Minibinder design against a Vairimorpha Sm domain-containing protein

A valine on an open strand edge marks the middle of this site on the target, an Sm domain-containing protein from Vairimorpha. The starting design, a 94-residue minibinder, pairs backbones with it. All structures and effects here are computed, and none has been confirmed by experiment.

Target sequence: MDKQFLNYRVKIFTKDKTFLEGTLIMVDNECNAMIDDCEEFKDTKTPLQSPRQYLGLVVIPGKNIKYTEYLYKVPKINKFNHLN

Starting design: EEEEEELEEEVERFKEFLAENFDIELHYNPEIGEEAVKMRLNRDLLSPENLDILESKLETIIEEYESGDDAVPIPPFIIRLIRALLRMVRLLKQ

Backbone model:
């Protein structure tokens, strides 16, 4: 997880066999991540048929992350300008 | 096994504490263990007016944990997540 990908839409594949999709808004030096507009998909093998759950704003420890896919950069909006 | 049930009860009590006092939901899957933890936050906690308040509250949790004065016991893997949140809050203020 790298700071150059802040404000990217990402898929984070977790060790509990789910993935999270959302906007990466903060990462620390231990690869702990904060993700906005986050949805959780419970079954990574059949994502189109698996239940999804909107979580909103999520903090996930780096130890829970297997790997991350970086999808695209999200256009900047005003809701977190004060945080960056 | 008995230690695992005691840990799950500790996590559930602290989960209730976080929900009631901070509007933070702790998600923990005991079948996988300590690595399967994450937090869901109310976005308003990160607003400019609330960010200093959140920082101070997290500092208090950690201070009470380190001094042994915590009224609700905190499992060590949970305190590591609290420290990570505090670190991120401080980065967001820069």
């Amino acid at each position: 997880m790298d700071k150059q990908f802040l404000n990217y839409r990402v898929k984070i594949f977790t060790k509990d066999k789910t993935f999270l999709e959302g906007t990466l808004i903060m990462v620390d030096n231990e690869c702990n991540a904060m993700i906005d507009d986050c949805e959780e998909f419970k079954d990574t093998k059949t994502p189109l048929q698996s239940p999804r759950q909107y979580l909103g704003l999520v903090v996930i420890p780096g130890k829970n992350i297997k790997y991350t896919e970086y999808l695209y950069k999200v256009p900047k909006i005003n809701k977190f300008n004060h945080l960056n | 096994e008995e230690e695992e049930e005691e840990l799950e009860e500790e996590v559930e009590r602290f989960k209730e504490f976080l929900a009631e006092n901070f509007d933070i939901e702790l998600h923990y899957n005991p079948e996988i263990g300590e690595e399967a933890v994450k937090m869901r936050l109310n976005r308003d906690l990160l607003s400019p007016e609330n960010l200093d308040i959140l920082e101070s509250k997290l500092e208090t949790i950690i201070e009470e944990y380190e001094s042994g004065d915590d009224a609700v016991p905190i499992p060590p893997f949970i305190i590591r997540l609290i420290r990570a949140l505090l670190r991120m809050v401080r980065l967001l203020k820069q």

The binder's second strand runs along target L57 to V59, the valine in question. Its third helix lies across target M26, N32 and M34, and the loop after the strand reaches target D36 and the chain's tail. Substitutions are always in the binder, and each trial modifies the current lead, initially the starting design.

Trial 1 is L to V at position 92, and the predicted change in binding is essentially none. The leucine, on the third helix, packs against target M26, M34 and L83, while the shorter valine only grazes M26 and L83. Snug packing here seems dispensable. The leucine stays.

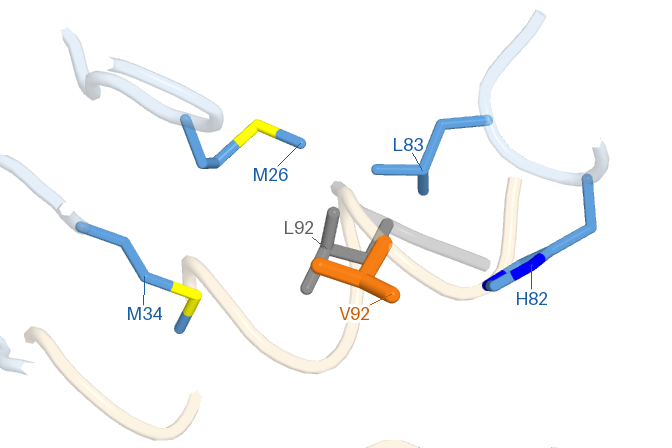
L to V at position 92 near target M26, M34 and L83, with the old side chain gray, the new one orange and target residues blue. Throughout, dashed lines are the polar contacts of just the one model drawn; the description keeps to bonds found in a majority of the models.

Trial 2, M to F at position 88, gives a predicted binder equivalent to the current lead. The ring keeps the methionine's contacts with target M26, N32, A33, M34 and V59 and adds V27 and D28. This largely nonpolar patch apparently has room for an aromatic group without rewarding it, and the substitution is dropped.

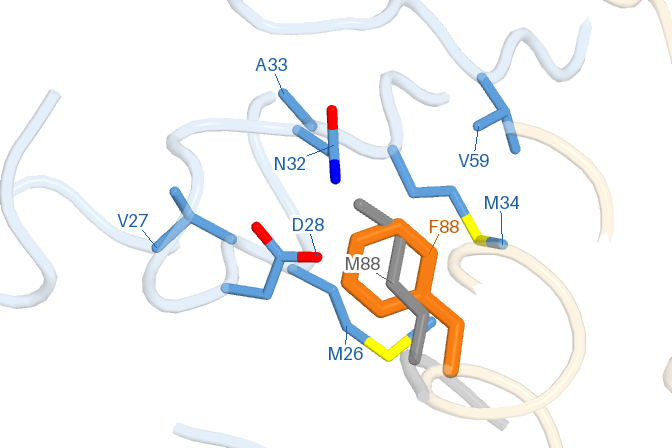
M to F at position 88, with target M26, N32, M34 and V59.

When trial 3 introduces M to L at position 39 and M to I at position 88, predicted binding improves. On the strand, L39 keeps the backbone hydrogen bond to target V59 but gives up the methionine's packing against it. I88 retains target M26 and M34, trading N32, A33 and V59 for V27 and D28. Branched side chains are less flexible than methionine and may cost less to fix in place, but neither substitution can be credited alone. Both enter the current lead.

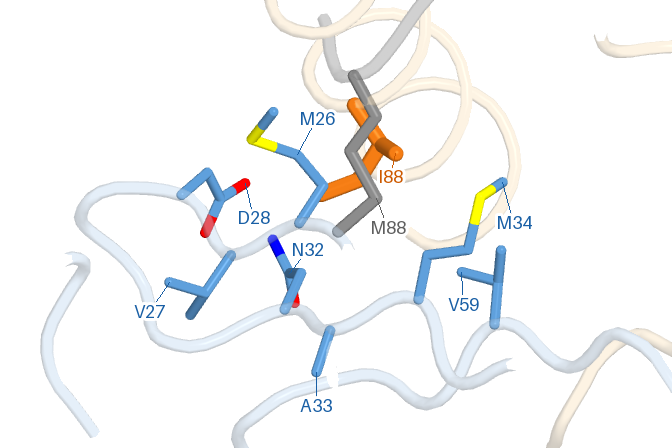
M to I at position 88, with target M26, V27, D28 and M34.

Trial 4 combines H to F at position 27 with I to V at position 88, and is predicted to bind as well as the current lead. Either ring at 27, on the first strand, only brushes target L55. V88 still covers target M26 and M34 and touches N32 in place of V27 and D28, again suggesting latitude in size. Neither is kept.

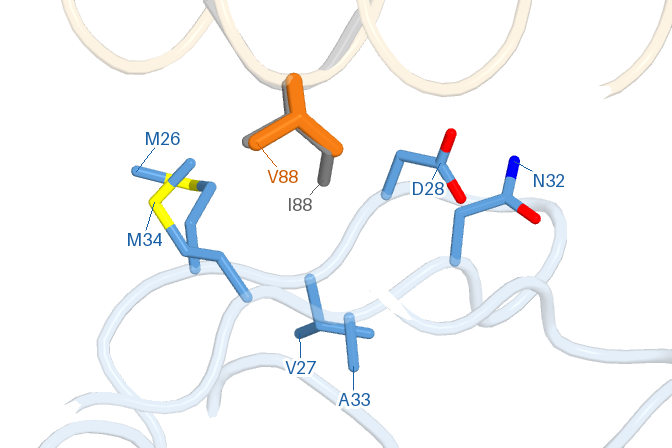
I to V at position 88, with target M26, N32 and M34.

For trial 5, L to S at position 39, the prediction is a large decrease in binding. The backbone bond to target V59 survives, though binder V37 loses target P61 and binder E35 loses its salt bridge to target K15. Since the leucine does not itself pack on the target, its nonpolar bulk may instead brace the binder's strand, which a small polar serine could not do. The leucine stays.

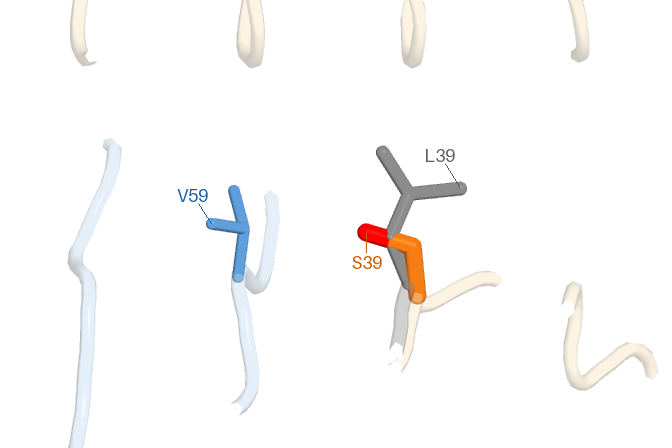
L to S at position 39, beside target V59.

Trial 6, L to F at position 41 with R to W at position 80, makes a far poorer predicted binder. F41 keeps the strand's backbone bond to target L57 and extends its packing to V58. On the third helix, W80 replaces a like-charge approach to target K63 with packing on P61 and K63, while binder V37 loses P61. The contacts look favorable and do not explain the drop, though either ring may crowd the interface. Both are discarded.

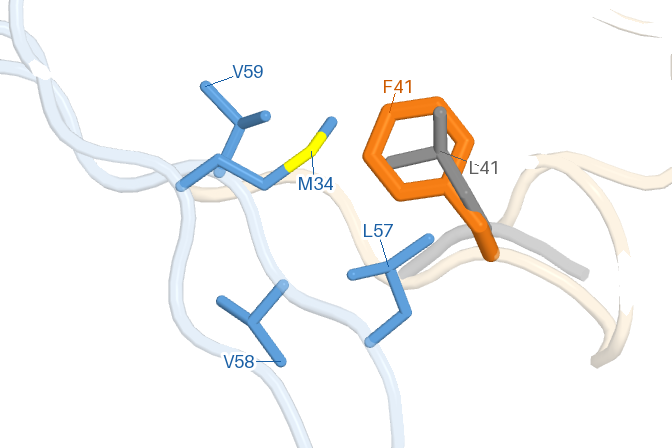
L to F at position 41, with target L57, V58 and V59.

When trial 7 introduces E to I at position 6, predicted binding is essentially unchanged. Neither side chain, on the first helix, makes lasting contact with the target, so the isoleucine has no evident partner. It is not kept.

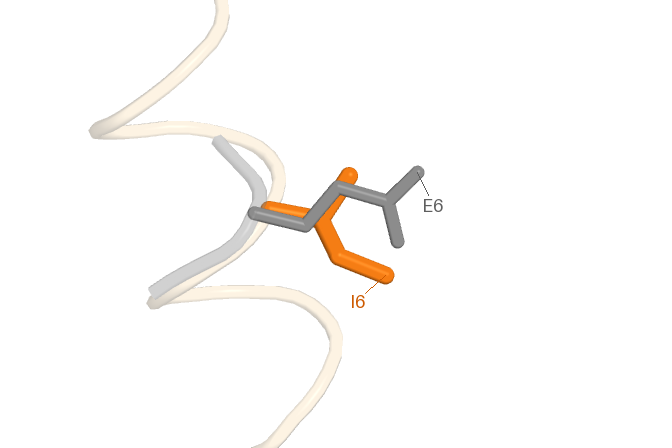
E to I at position 6, with no target residue close enough to draw.

Trial 8 pairs A to L at position 84 with L to Q at position 91, and is predicted to bind worse than the current lead. Both lie on the third helix. L84 adds target P61 to the alanine's contact with N32, while Q91 keeps target M26 but loses D28. A polar amide may cover the methionine poorly, or the larger L84 may nudge the helix. Neither is kept.

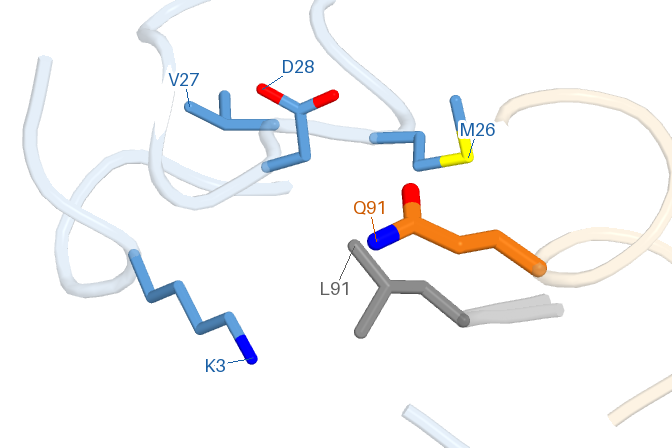
L to Q at position 91, with target M26 and D28.

For trial 9, L to Y at position 46, the prediction is a decrease in binding. This loop leucine sits among target M34, L57, F80 and L83, with a backbone hydrogen bond to H82. Of those, tyrosine keeps only F80, and it turns to hydrogen bond with target D36. The new polar contact probably cannot repay the loss of nonpolar packing, and the leucine stays.

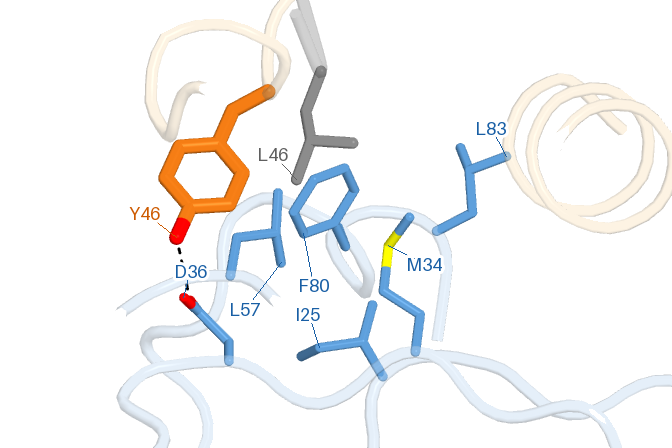
L to Y at position 46, with target M34, D36, L57, F80 and L83.

Trial 10, K to F at position 38 with L to E at position 39, makes a far poorer predicted binder. In the current lead, K38 lies across target L20, V58 and I60 and forms a salt bridge with E40. The variant cannot be placed reliably, so its contacts are unknown. Removing that charge or putting one at 39 could each upset the strand. Both are discarded.

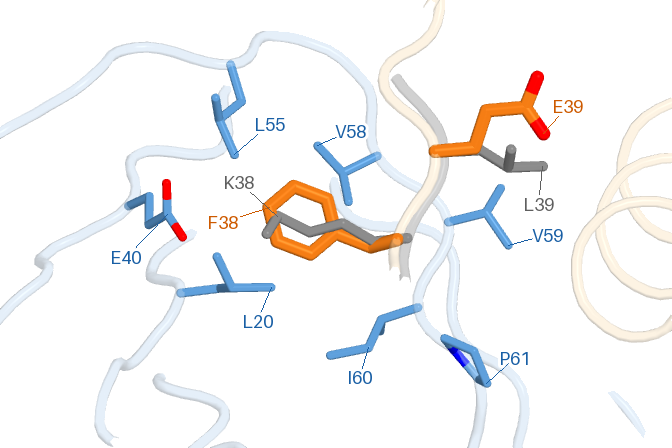
K to F at position 38 and L to E at position 39, with target L20, E40, V58, V59 and I60.

When trial 11 introduces L to V at position 81, predicted binding stays about level. Both side chains reach from the third helix to target P61, so a smaller nonpolar group seems sufficient. The current lead stands.

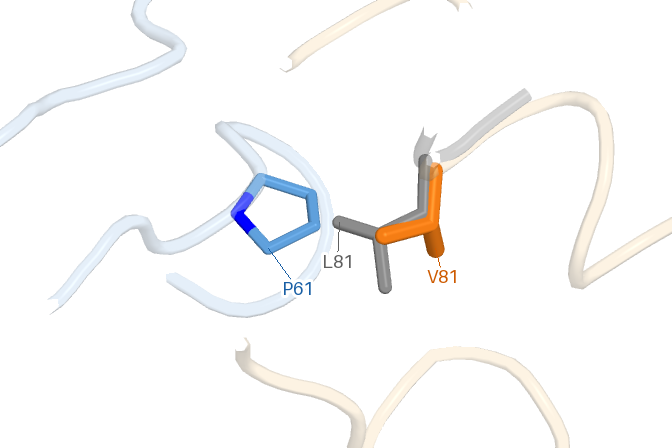
L to V at position 81, beside target P61.

Trial 12 joins R to Y at position 40 with L to K at position 91, and is predicted to bind worse than the current lead. Y40 packs on target L55 and V58 but lacks the arginine's hydrogen bond to the L55 backbone. K91 touches target M26 and D28 as leucine does, without forming a salt bridge. The lost bond or a second polar replacement at 91 could be responsible. Neither is kept.

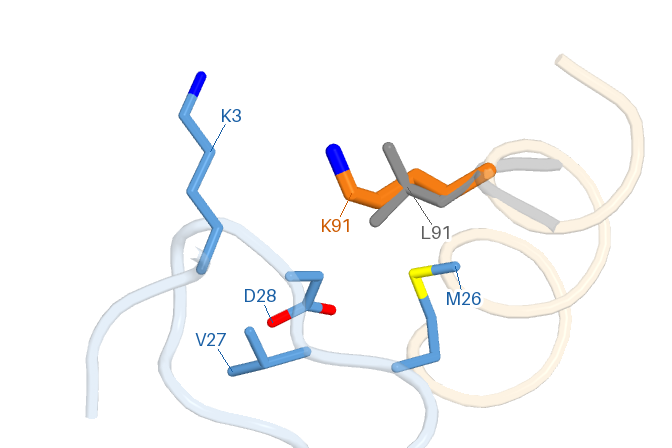
L to K at position 91, with target M26 and D28.

For trial 13, D to P at position 70, the prediction is an increase in binding. Neither residue makes lasting contact with the target. Elsewhere, binder L91 gains a backbone hydrogen bond to target N84, and binder I88 shifts from target V27 to A33. Proline may stiffen the loop ahead of the third helix, although the contacts do not establish a cause. P70 joins the current lead.

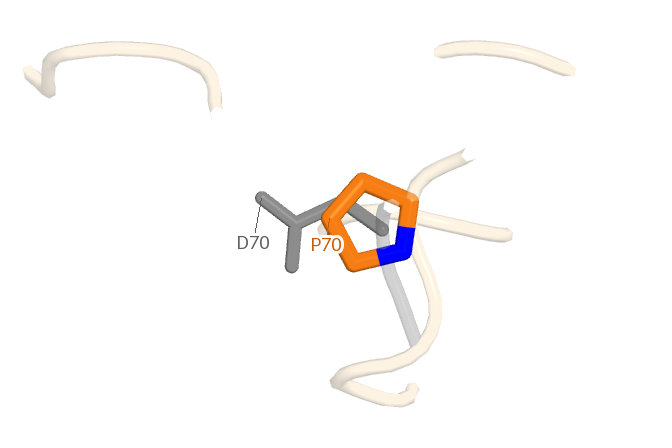
D to P at position 70, with no target residue close enough to draw.

Trial 14, R to L at position 43, makes a far poorer predicted binder. This loop arginine packs on target D36 and L57 and forms a salt bridge with D36, whereas leucine keeps only L57. The charge pair appears to outweigh any repulsion from nearby target K79. The arginine stays.

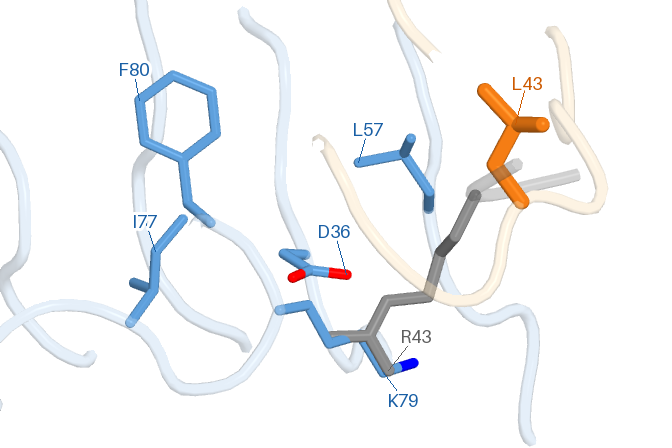
R to L at position 43, with target D36, L57 and K79.

When trial 15 introduces E to I at position 35 and L to Y at position 92, predicted binding is greatly weakened. In the loop before the strand, I35 gains a backbone bond to target N64 but replaces the salt bridge to K15 with simple packing. Y92 keeps target M26 and M34, losing L83 and a backbone bond to N84. Either the missing charge or the bulky ring could be the cause. Both are discarded.

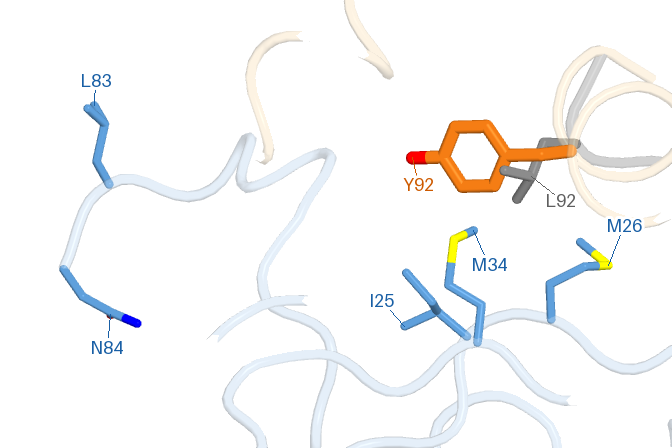
L to Y at position 92, with target M26, M34, L83 and N84.

Trial 16, L to N at position 39, is predicted to bind far worse than the current lead. No dependable bound arrangement emerges, so the bond to target V59 cannot be assessed. Asparagine is close to leucine in size, which points to polarity as the problem. The leucine stays.

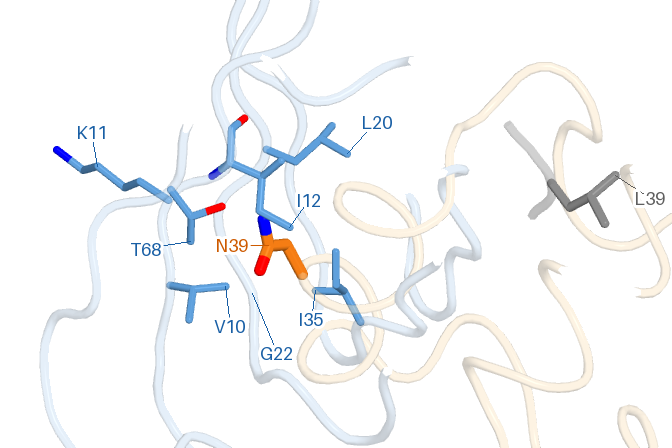
L to N at position 39, with the variant laid onto the earlier design's pose and target V10, I12, L20 and I35 drawn.

For trial 17, A to Y at position 36 with L to Y at position 39, the prediction is a large decrease in binding. In the loop, Y36 keeps target D16 and adds a hydrogen bond to E40. Y39 keeps the backbone bond to target V59 and also packs against it. However, binder L46 loses target M34 and H82, suggesting that one or both rings shift the binder's seating. Neither is kept.

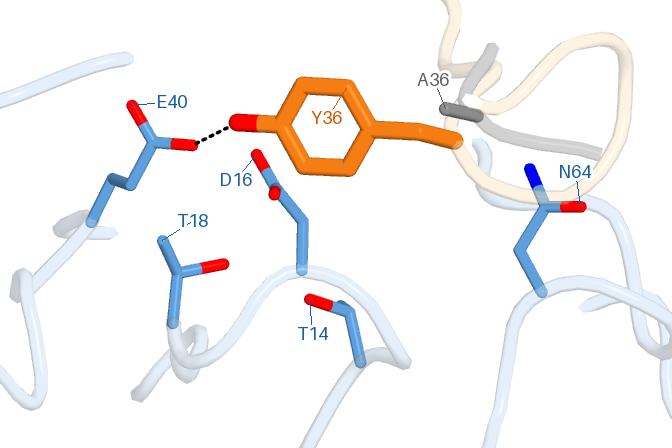
A to Y at position 36, with target D16 and E40.

The best design overall is predicted to bind better than the start, with a confidently modelled interface. It carries M to L at position 39, D to P at position 70 and M to I at position 88.

Final design: EEEEEELEEEVERFKEFLAENFDIELHYNPEIGEEAVKLRLNRDLLSPENLDILESKLETIIEEYESGDPAVPIPPFIIRLIRALLRIVRLLKQ

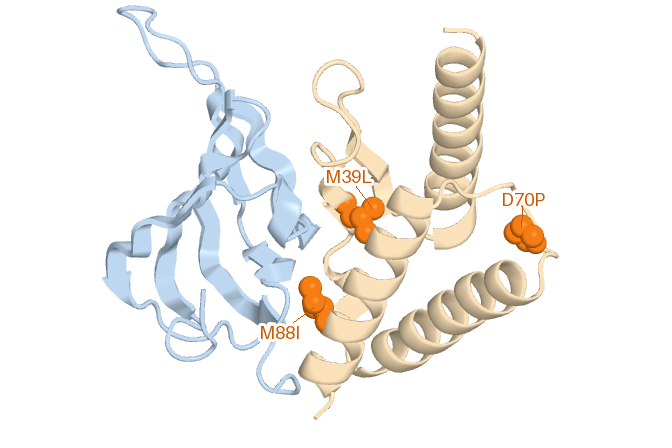
The final complex, with the target pale blue, the binder pale orange and side chains that differ from the start as orange spheres.

The predictions favor a binder whose strand pairs with target V59 and L57 through positions 39 and 41, with a medium-sized nonpolar side chain such as leucine at 39. They favor arginine at 43 against target D36, leucine at 46 in the hollow around target M34, L57 and F80, and proline at 70, away from the interface. The third helix should present nonpolar groups to target M26, M34 and P61, with some freedom in size at 81, 88 and 92.

The clearest things to avoid are a polar residue at 39, loss of the arginine at 43 and tyrosine at 46. Paired substitutions suggest, less firmly, keeping binder E35, K38 and R40 for their polar partners, keeping 84 small and 91 nonpolar, and avoiding large rings at 36, 39, 41, 80 and 92. Extra contacts alone do not reliably improve predicted binding.